The target was the heat shock protein HspQ from Alphaproteobacteria.

Target sequence: MQFSETKFYIGQIINHKRFNYRGVIIDVDLSYSGTEEWYLKMAKSKPSKEQPWYYVIVNNSEIETYVAESNINIDRTGLPINHPQIYTYFDDLTSEGYILKNNNLT

Starting nanobody (VHH), numbered sequentially along the chain: QVQLVETGGGLVQAGGSLRLSCAASGNTSTIFETGWYRQAPGKQRELVAAILFYGLTDYADSVQGRFTISRDNAKNAVYLQMNSLTPEDTAVYFCNALKLGTLRKGDDGDYWGQGTQVTVSS

Structure prediction before any mutation:
């Protein structure tokens, strides 16, 4: 209802619906928490700010992006994410996604 | 840091074509979007075309169907093929790169080349 109503979780592997890239969630805001300038410049489809927005490191890149819940699905491949920062955030890949490392991410 | 160098500008007659090149050097691995902007004398800089790391392209209405943006990842280069040029395309053309690194550490940025002049004579 009103608390932690997120569809996805930190460490979950996801797929972007429109651009079909894979990534792993490293953090979440319960609503859009970026600047208006960033939204106008970067959020091409103009998804609602009043939904969860996820920080995602993108497979086969060095990119971190910020995506609306409405734009992503669960990844169906189960394959690892290739990103140089993967083990900055996570320890291991399991059947349920990556396990968040909790000792040095700030 | 990212350095951008534009080449390929020059003088061309109306109806002609030019190909601009933008070579990127430095820390280019987190470039999210590369694009071409132009600025005519007395006017604001405007977007011409952009290409995102996942391949989506965007064009200004005034150049749609005449200009094509492309990328060569091996050379870290982005190109603008400009066909059917008119005097209204006369401007300084700038390459721009948007970098998205680790957002929560402020590792994002907006980088510009020095520009290359395109002059289309009637």
């Amino acid at each position: 209802m009103q608390f932690s109503e997120t569809k996805f979780y930190i460490g979950q592997i996801i797929n972007h619906k429109r651009f079909n890239y894979r990534g792993v969630i490293i953090d979440v805001d319960l609503s859009y928490s970026g600047t208006e300038e960033w939204y106008l410049k970067m959020a091409k489809s103009k998804p609602s700010k009043e939904q969860p927005w996820y920080y995602v490191i993108v497979n086969n890149s060095e990119i971190e992006t910020y995506v609306a819940e409405s734009n992503i699905n669960i990844d169906r491949t189960g394959l690892p994410i290739n990103h140089p920062q993967i083990y900055t955030y996570f320890d291991d890949l399991t059947s349920e996604g990556y396990i968040l490392k909790n000792n040095n991410l700030t | 840091q990212v350095q951008l160098v534009e080449t390929g500008g020059g003088l061309v007659q109306a109806g002609g074509s030019l190909r601009l090149s933008c070579a990127a050097s430095g820390n280019t691995s987190t470039i999210f979007e590369t694009g071409w902007y132009r600025q005519a004398p007395g006017k604001q800089r405007e977007l011409v075309a952009a290409i995102l790391f996942y391949g989506l392209t965007d064009y200004a209405d005034s150049v749609q169907g005449r200009f094509t943006i492309s990328r060569d990842n091996a050379k870290n280069a982005v190109y603008l093929q400009m066909n059917s040029l008119t005097p209204e395309d006369t401007a300084v053309y700038f390459c721009n790169a948007l970098k998205l690194g680790t957002l929560r550490k402020g590792d994002d940025g907006d980088y510009w080349g020095q520009g290359t002049q395109v002059t289309v004579s009637s």

All structures and binding outcomes here were predicted computationally, and none was measured in an assay.

## Mutant 1: S29D/F53Q

In the starting nanobody, S29 in CDR1 hydrogen-bonded to target E62, and F53 in CDR2 rested against target V58 and I63. Computed against that design, S29D/F53Q was negative for binding. The mutant could not be placed reliably on the target. Charge repulsion from E62 or lost aromatic packing could each have been responsible.

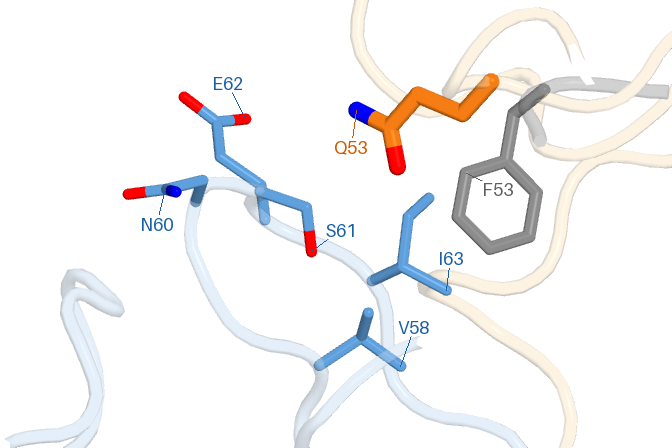
F53Q near target V58, E62 and I63, with the old side chain in gray, the new one in orange and target residues in blue. Throughout, dashed lines are the polar contacts of just the one model drawn; the text counts only contacts that most of the models share.

## Mutant 2: T102I

T102 in CDR3 only grazed target E64. The T102I variant was predicted to bind no differently from the current lead, still the starting design. Isoleucine reached target W38, Y55 and Y66, but this added hydrophobic contact brought no evident benefit.

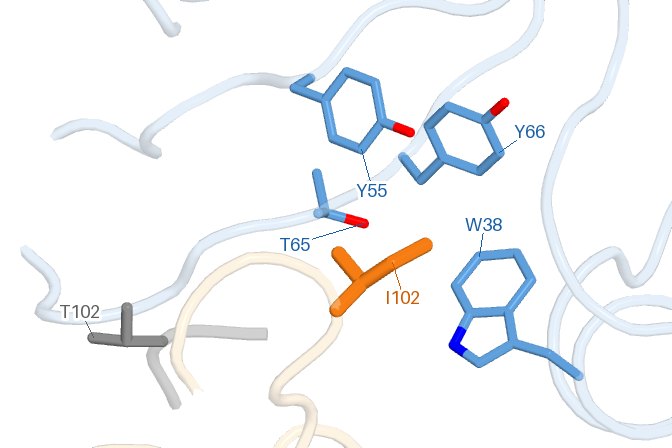
T102I near target W38, Y55 and Y66, with the old binder laid onto the new pose.

## Mutant 3: K99A

K99 in CDR3 had no consistent partner on the target. In the model, the K99A variant bound about as tightly as the current lead. Alanine found no partner either, and the lead kept its lysine.

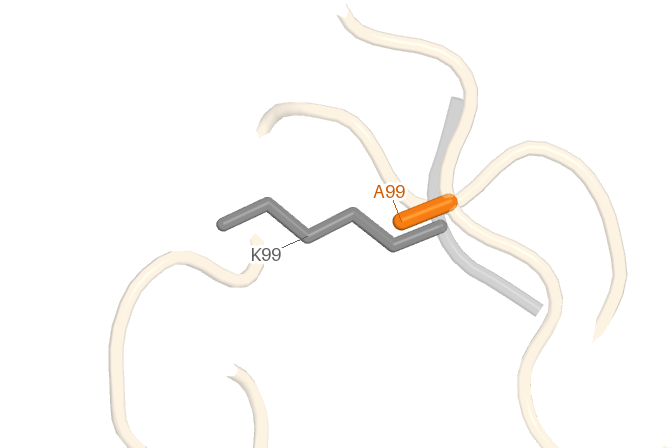
K99A, with no target residue close enough to be drawn.

## Mutant 4: L52P

L52 in CDR2 made no lasting contact with the target. L52P was expected to leave the strength of the complex unchanged. Its pose was uncertain, however, so this was weak evidence that the loop could accommodate a rigid proline, and the mutation was not kept.

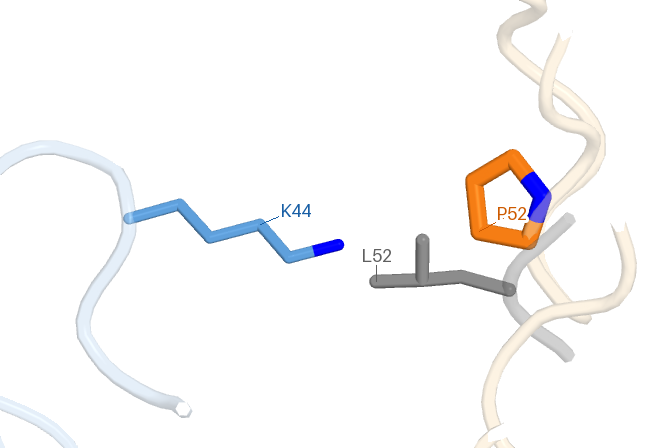
L52P near target K44.

## Mutant 5: Y54I

Y54 in CDR2 lay against the aromatic rings of target F19 and Y21. Compared with the current lead, Y54I was flat for computed binding. Isoleucine touched the same rings, suggesting that this packing did not require tyrosine. Elsewhere, binder T102 settled against target E64, and binder L98 lost contact with target K41.

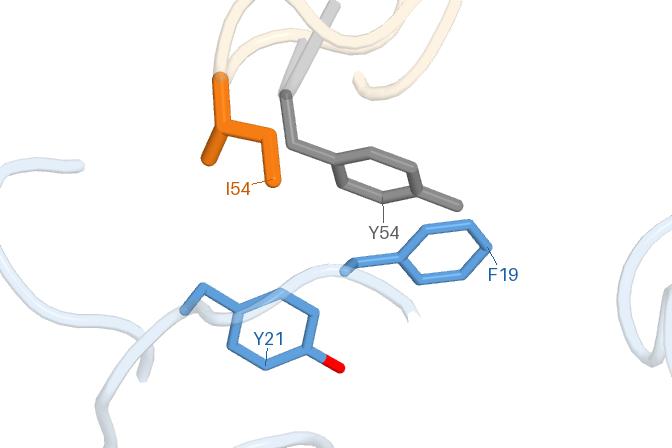
Y54I beside target F19 and Y21.

## Mutant 6: L103I

L103 in CDR3 leaned on target Y66. The L103I variant was modelled as neither a stronger nor a weaker binder than the current lead. Isoleucine touched target W38 and Y55 as well as Y66, and binder T102 met target E64. Either isomer seemed to suit this aromatic patch.

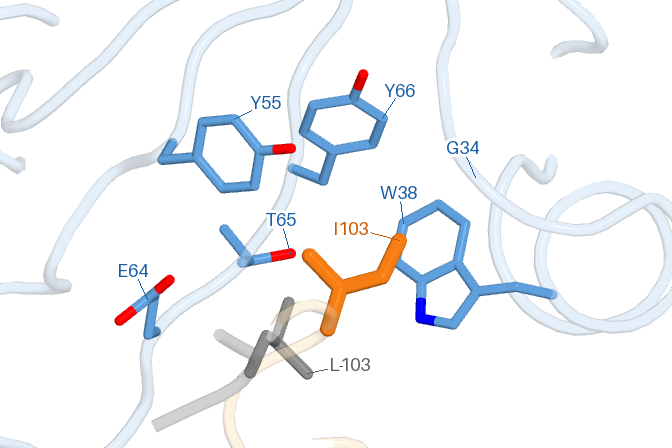
L103I among target W38, Y55, E64 and Y66.

## Mutant 7: L100M/G101S

In CDR3, L100 sat against target M42, while G101 just brushed target E64. The L100M/G101S variant was predicted to hold the target about as tightly as the current lead. M100 kept the M42 contact and added target T65, S101 skimmed target W38 and E64, and binder L98 lost target K41. These shifts offered no apparent net advantage.

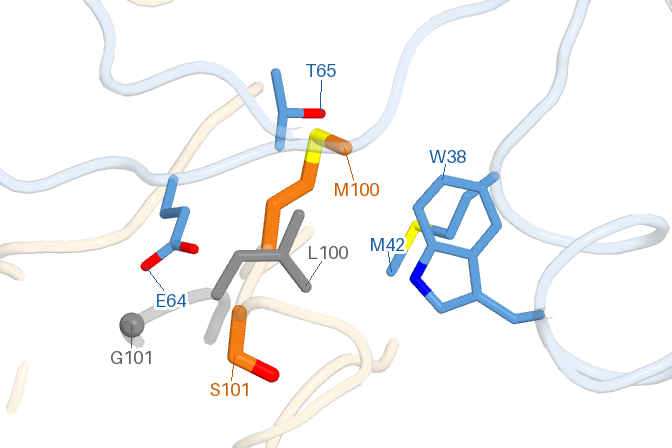
L100M/G101S near target W38, M42, E64 and T65.

## Mutant 8: Y54N/L56M

In CDR2, Y54 contacted target F19 and Y21, and L56 also touched F19. Y54N/L56M was expected to strengthen the complex greatly, and this mutant became the current lead.

N54 hydrogen-bonded to the backbone of target F19, while M56 maintained the packing on that residue. Binder F32 now reached target F19 and Y21, and binder F53 reached Y21 too. Target K41 lost both its contact with binder L98 and its salt bridge with binder D110. A smaller polar residue at 54 may have anchored the loop while making room for the phenylalanines, but neither mutation was tested alone, so the credit belonged to the pair.

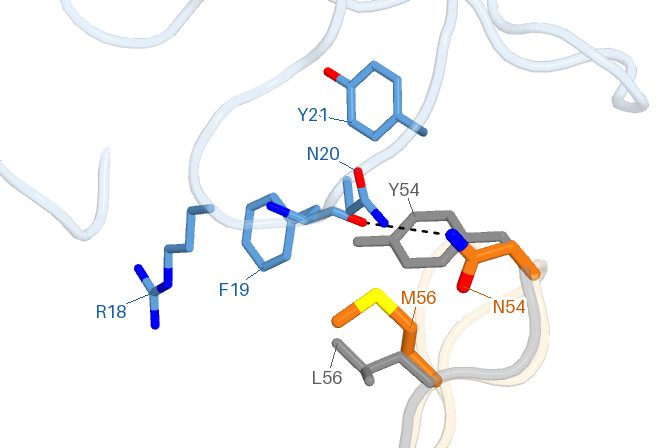
Y54N/L56M near target F19 and Y21, with the old binder laid onto the new pose.

## Mutant 9: K99A

In the lead carrying Y54N/L56M, K99 in CDR3 made only glancing contact with target M42. Computed against this lead, K99A was positive for binding and was carried forward.

Alanine itself had no steady contact, but neighboring L100 formed a backbone-to-backbone hydrogen bond with target E64. Binder F32 also gained target T65, and binder D110 touched target K41. Removing the long, charged side chain perhaps let CDR3 settle differently. The same mutation had been neutral in the starting design, a reason to retest mutations once their background has changed.

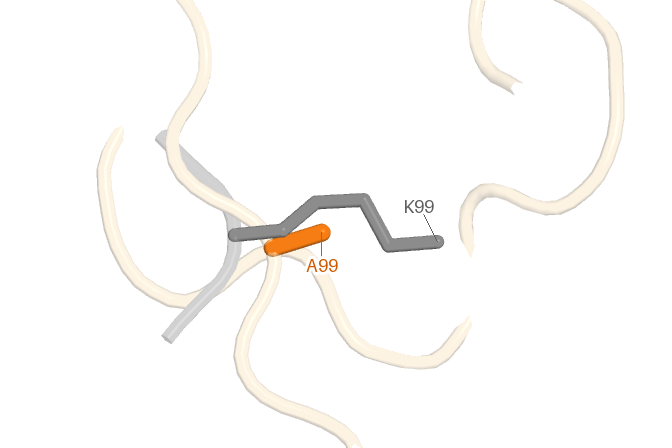
K99A, with no target residue near enough to appear.

## Mutant 10: F32Y

F32 in CDR1 was now nestled among target F19, Y21, I63 and T65. The F32Y variant was predicted to be a weaker binder than the current lead. Tyrosine kept only I63 from that group and picked up target M42. Its hydroxyl probably fitted poorly in this largely hydrophobic site, displacing the ring.

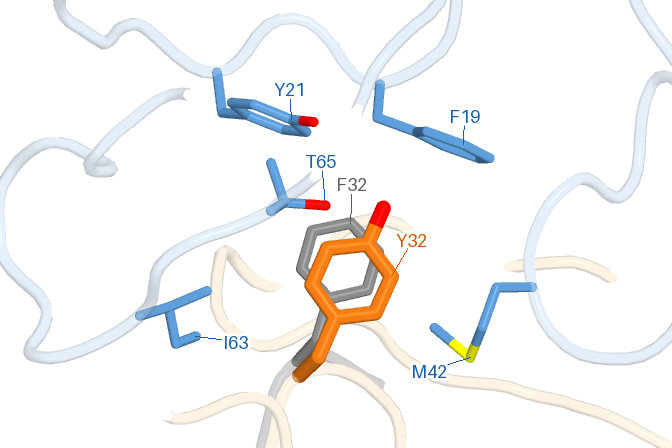
F32Y among target F19, Y21, M42, I63 and T65.

## Mutant 11: F53V/L98Y

F53 in CDR2 covered target Y21, V58, S61 and I63, and L98 in CDR3 touched target M42. In the model, F53V/L98Y bound far less tightly than the current lead. No dependable pose emerged. Valine may have been too small to replace the ring, or tyrosine too bulky at 98, and the two effects could not be separated.

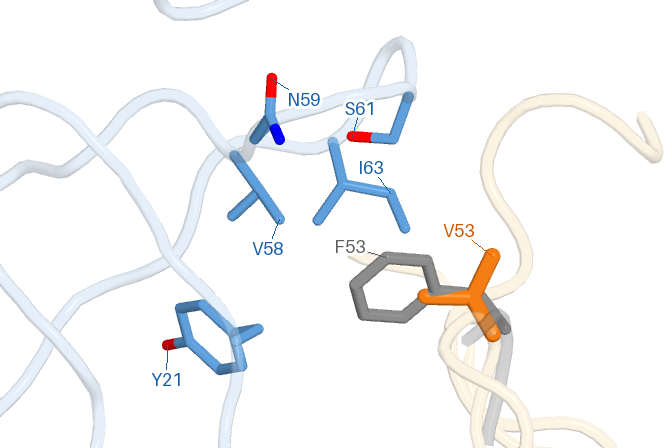
F53V near target Y21, V58, S61 and I63, with the mutant laid onto the earlier design's pose.

## Mutant 12: F32R

This mutation returned to binder F32 and its contacts with target F19, Y21, I63 and T65. F32R was expected to weaken the complex severely. The pose was too uncertain to assign contacts, but burying a charge among these residues would likely be costly. Together with F32Y, this pointed to a preference for a nonpolar ring.

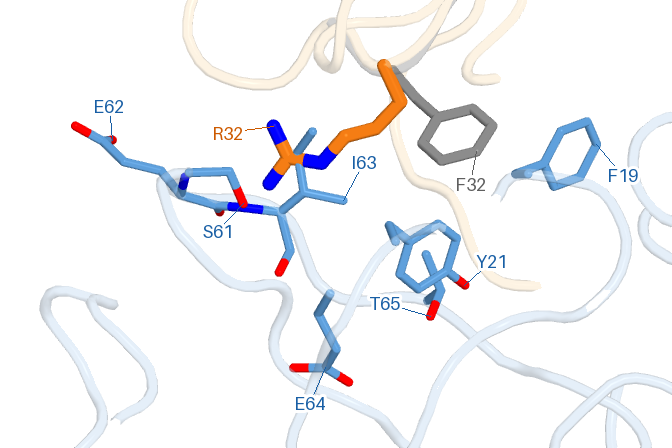
F32R near target F19, Y21, I63 and T65, with the mutant laid onto the earlier design's pose.

## Mutant 13: L98Q/L100Q

In CDR3, L98 rested on target M42, and L100 shared a backbone hydrogen bond with target E64. Against the current lead, L98Q/L100Q was flat for computed binding and was not adopted.

Q98 retained M42 and hydrogen-bonded to target K44. Q100 touched target W38 and T65 and bonded to the backbone of target Y66. Binder G101 took over the backbone bond to E64, and binder R104 and D108 formed salt bridges with target E64 and K41, respectively, while binder T30 lost target E62. The new polar interactions may only have repaid the cost of shedding water.

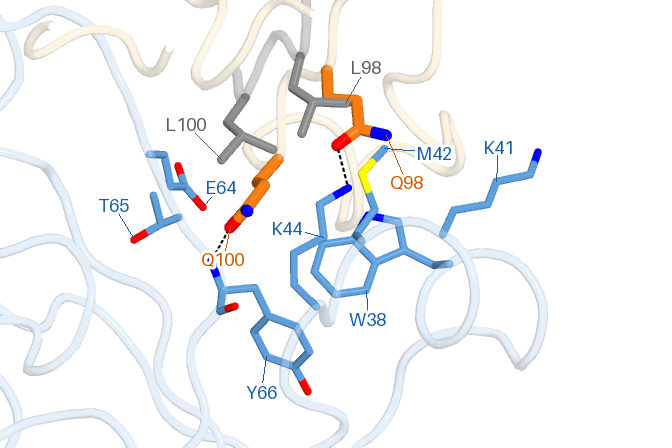
L98Q/L100Q near target W38, M42, K44, T65 and Y66.

## Mutant 14: L103R

L103 in CDR3 now lay against target W38 and Y66. The L103R variant was no different from the current lead in predicted binding. Arginine touched both rings and target Y55. As isoleucine had also been tolerated, this patch seemed to accept varied side chains with enough surface to lay against it.

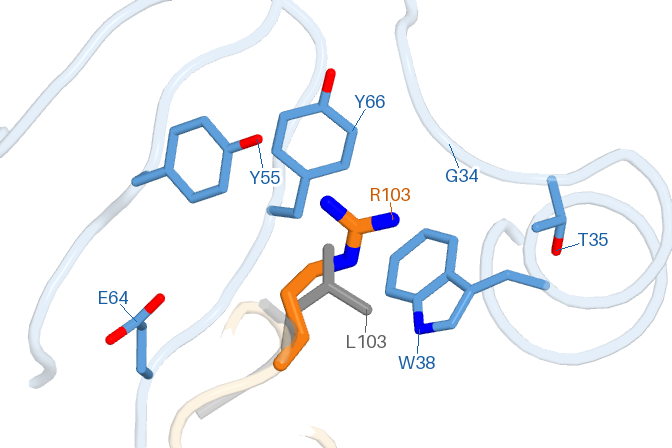
L103R beside target W38, Y55 and Y66.

## Mutant 15: N54Q

N54 in CDR2 hydrogen-bonded to the backbone of target F19. The N54Q variant was modelled to bind less tightly than the current lead. Glutamine preserved the bond and binder R104 gained a salt bridge with target E64, but binder F32 lost target T65. The extra methylene may have shifted the nearby packing, consistent with a preference for a compact polar residue at 54.

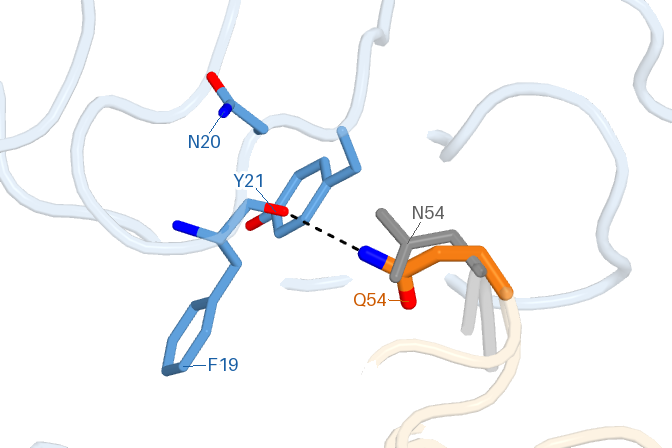
N54Q beside target F19, N20 and Y21.

## Mutant 16: T102G

T102 in CDR3 had only marginal contact with target E64. T102G was expected to make the complex much stronger, and it joined the current lead. Glycine scarcely touched E64 either, but binder K105 gained a salt bridge to it. Glycine allows backbone angles that are difficult for the branched threonine and isoleucine, which may have let the loop bring K105 into position.

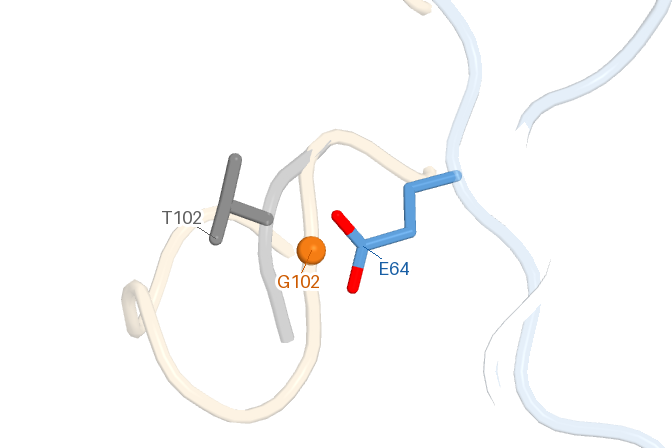
T102G beside target E64.

## Mutant 17: G102Q

G102 in CDR3 sat at the fringe of target E64. Computed against the current lead, G102Q was negative for binding. Glutamine merely brushed target E64 and Q85, and the salt bridge from binder K105 to E64 disappeared. This supported the idea that backbone freedom mattered more here than side-chain contact.

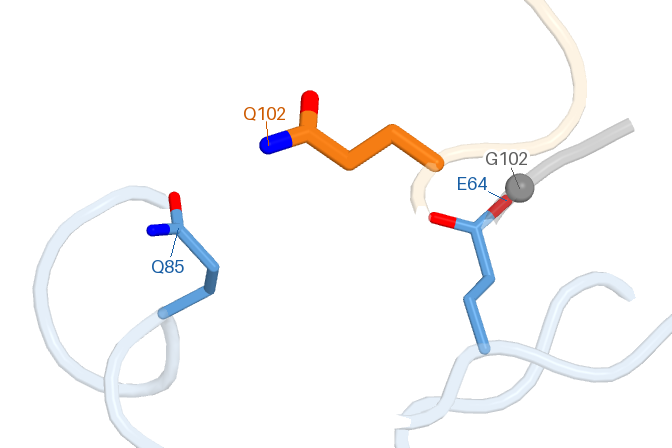
G102Q near target E64 and Q85.

## The resulting design

The best design carried Y54N/L56M/K99A/T102G. It was predicted to bind far better than the starting nanobody, with a confidently modelled interface.

Final sequence: QVQLVETGGGLVQAGGSLRLSCAASGNTSTIFETGWYRQAPGKQRELVAAILFNGMTDYADSVQGRFTISRDNAKNAVYLQMNSLTPEDTAVYFCNALALGGLRKGDDGDYWGQGTQVTVSS

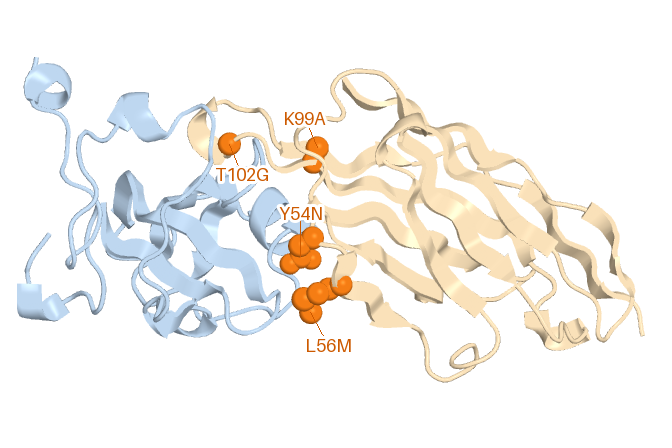
The whole final complex, with the target in pale blue, the binder in pale orange and side chains that differ from the start as orange spheres.

## What HspQ wanted from a binder

The predictions favored phenylalanines at binder positions 32 and 53, together covering target F19, Y21, V58, I63 and T65, although 53 was only ever changed alongside another position. Beside them, they favored a short asparagine at 54 bonded to the target F19 backbone, paired with methionine at 56.

In CDR3, they favored small residues at two positions that hardly touched the target. Alanine at 99, once CDR2 had changed, and glycine at 102 apparently helped binder L100 and K105 engage target E64. Salt bridges from binder E33 to target K44 and from binder R104 to target D27 were present in both the starting and final designs, but neither position was mutated. Binder positions 100 and 103 tolerated both hydrophobic and polar replacements.

The predictions argued against a hydroxyl or a positive charge at binder position 32, a longer amide at 54, glutamine in place of glycine at 102, and both double mutations that removed F53. Extra contacts around target W38, Y55 and Y66 did not by themselves improve predicted binding.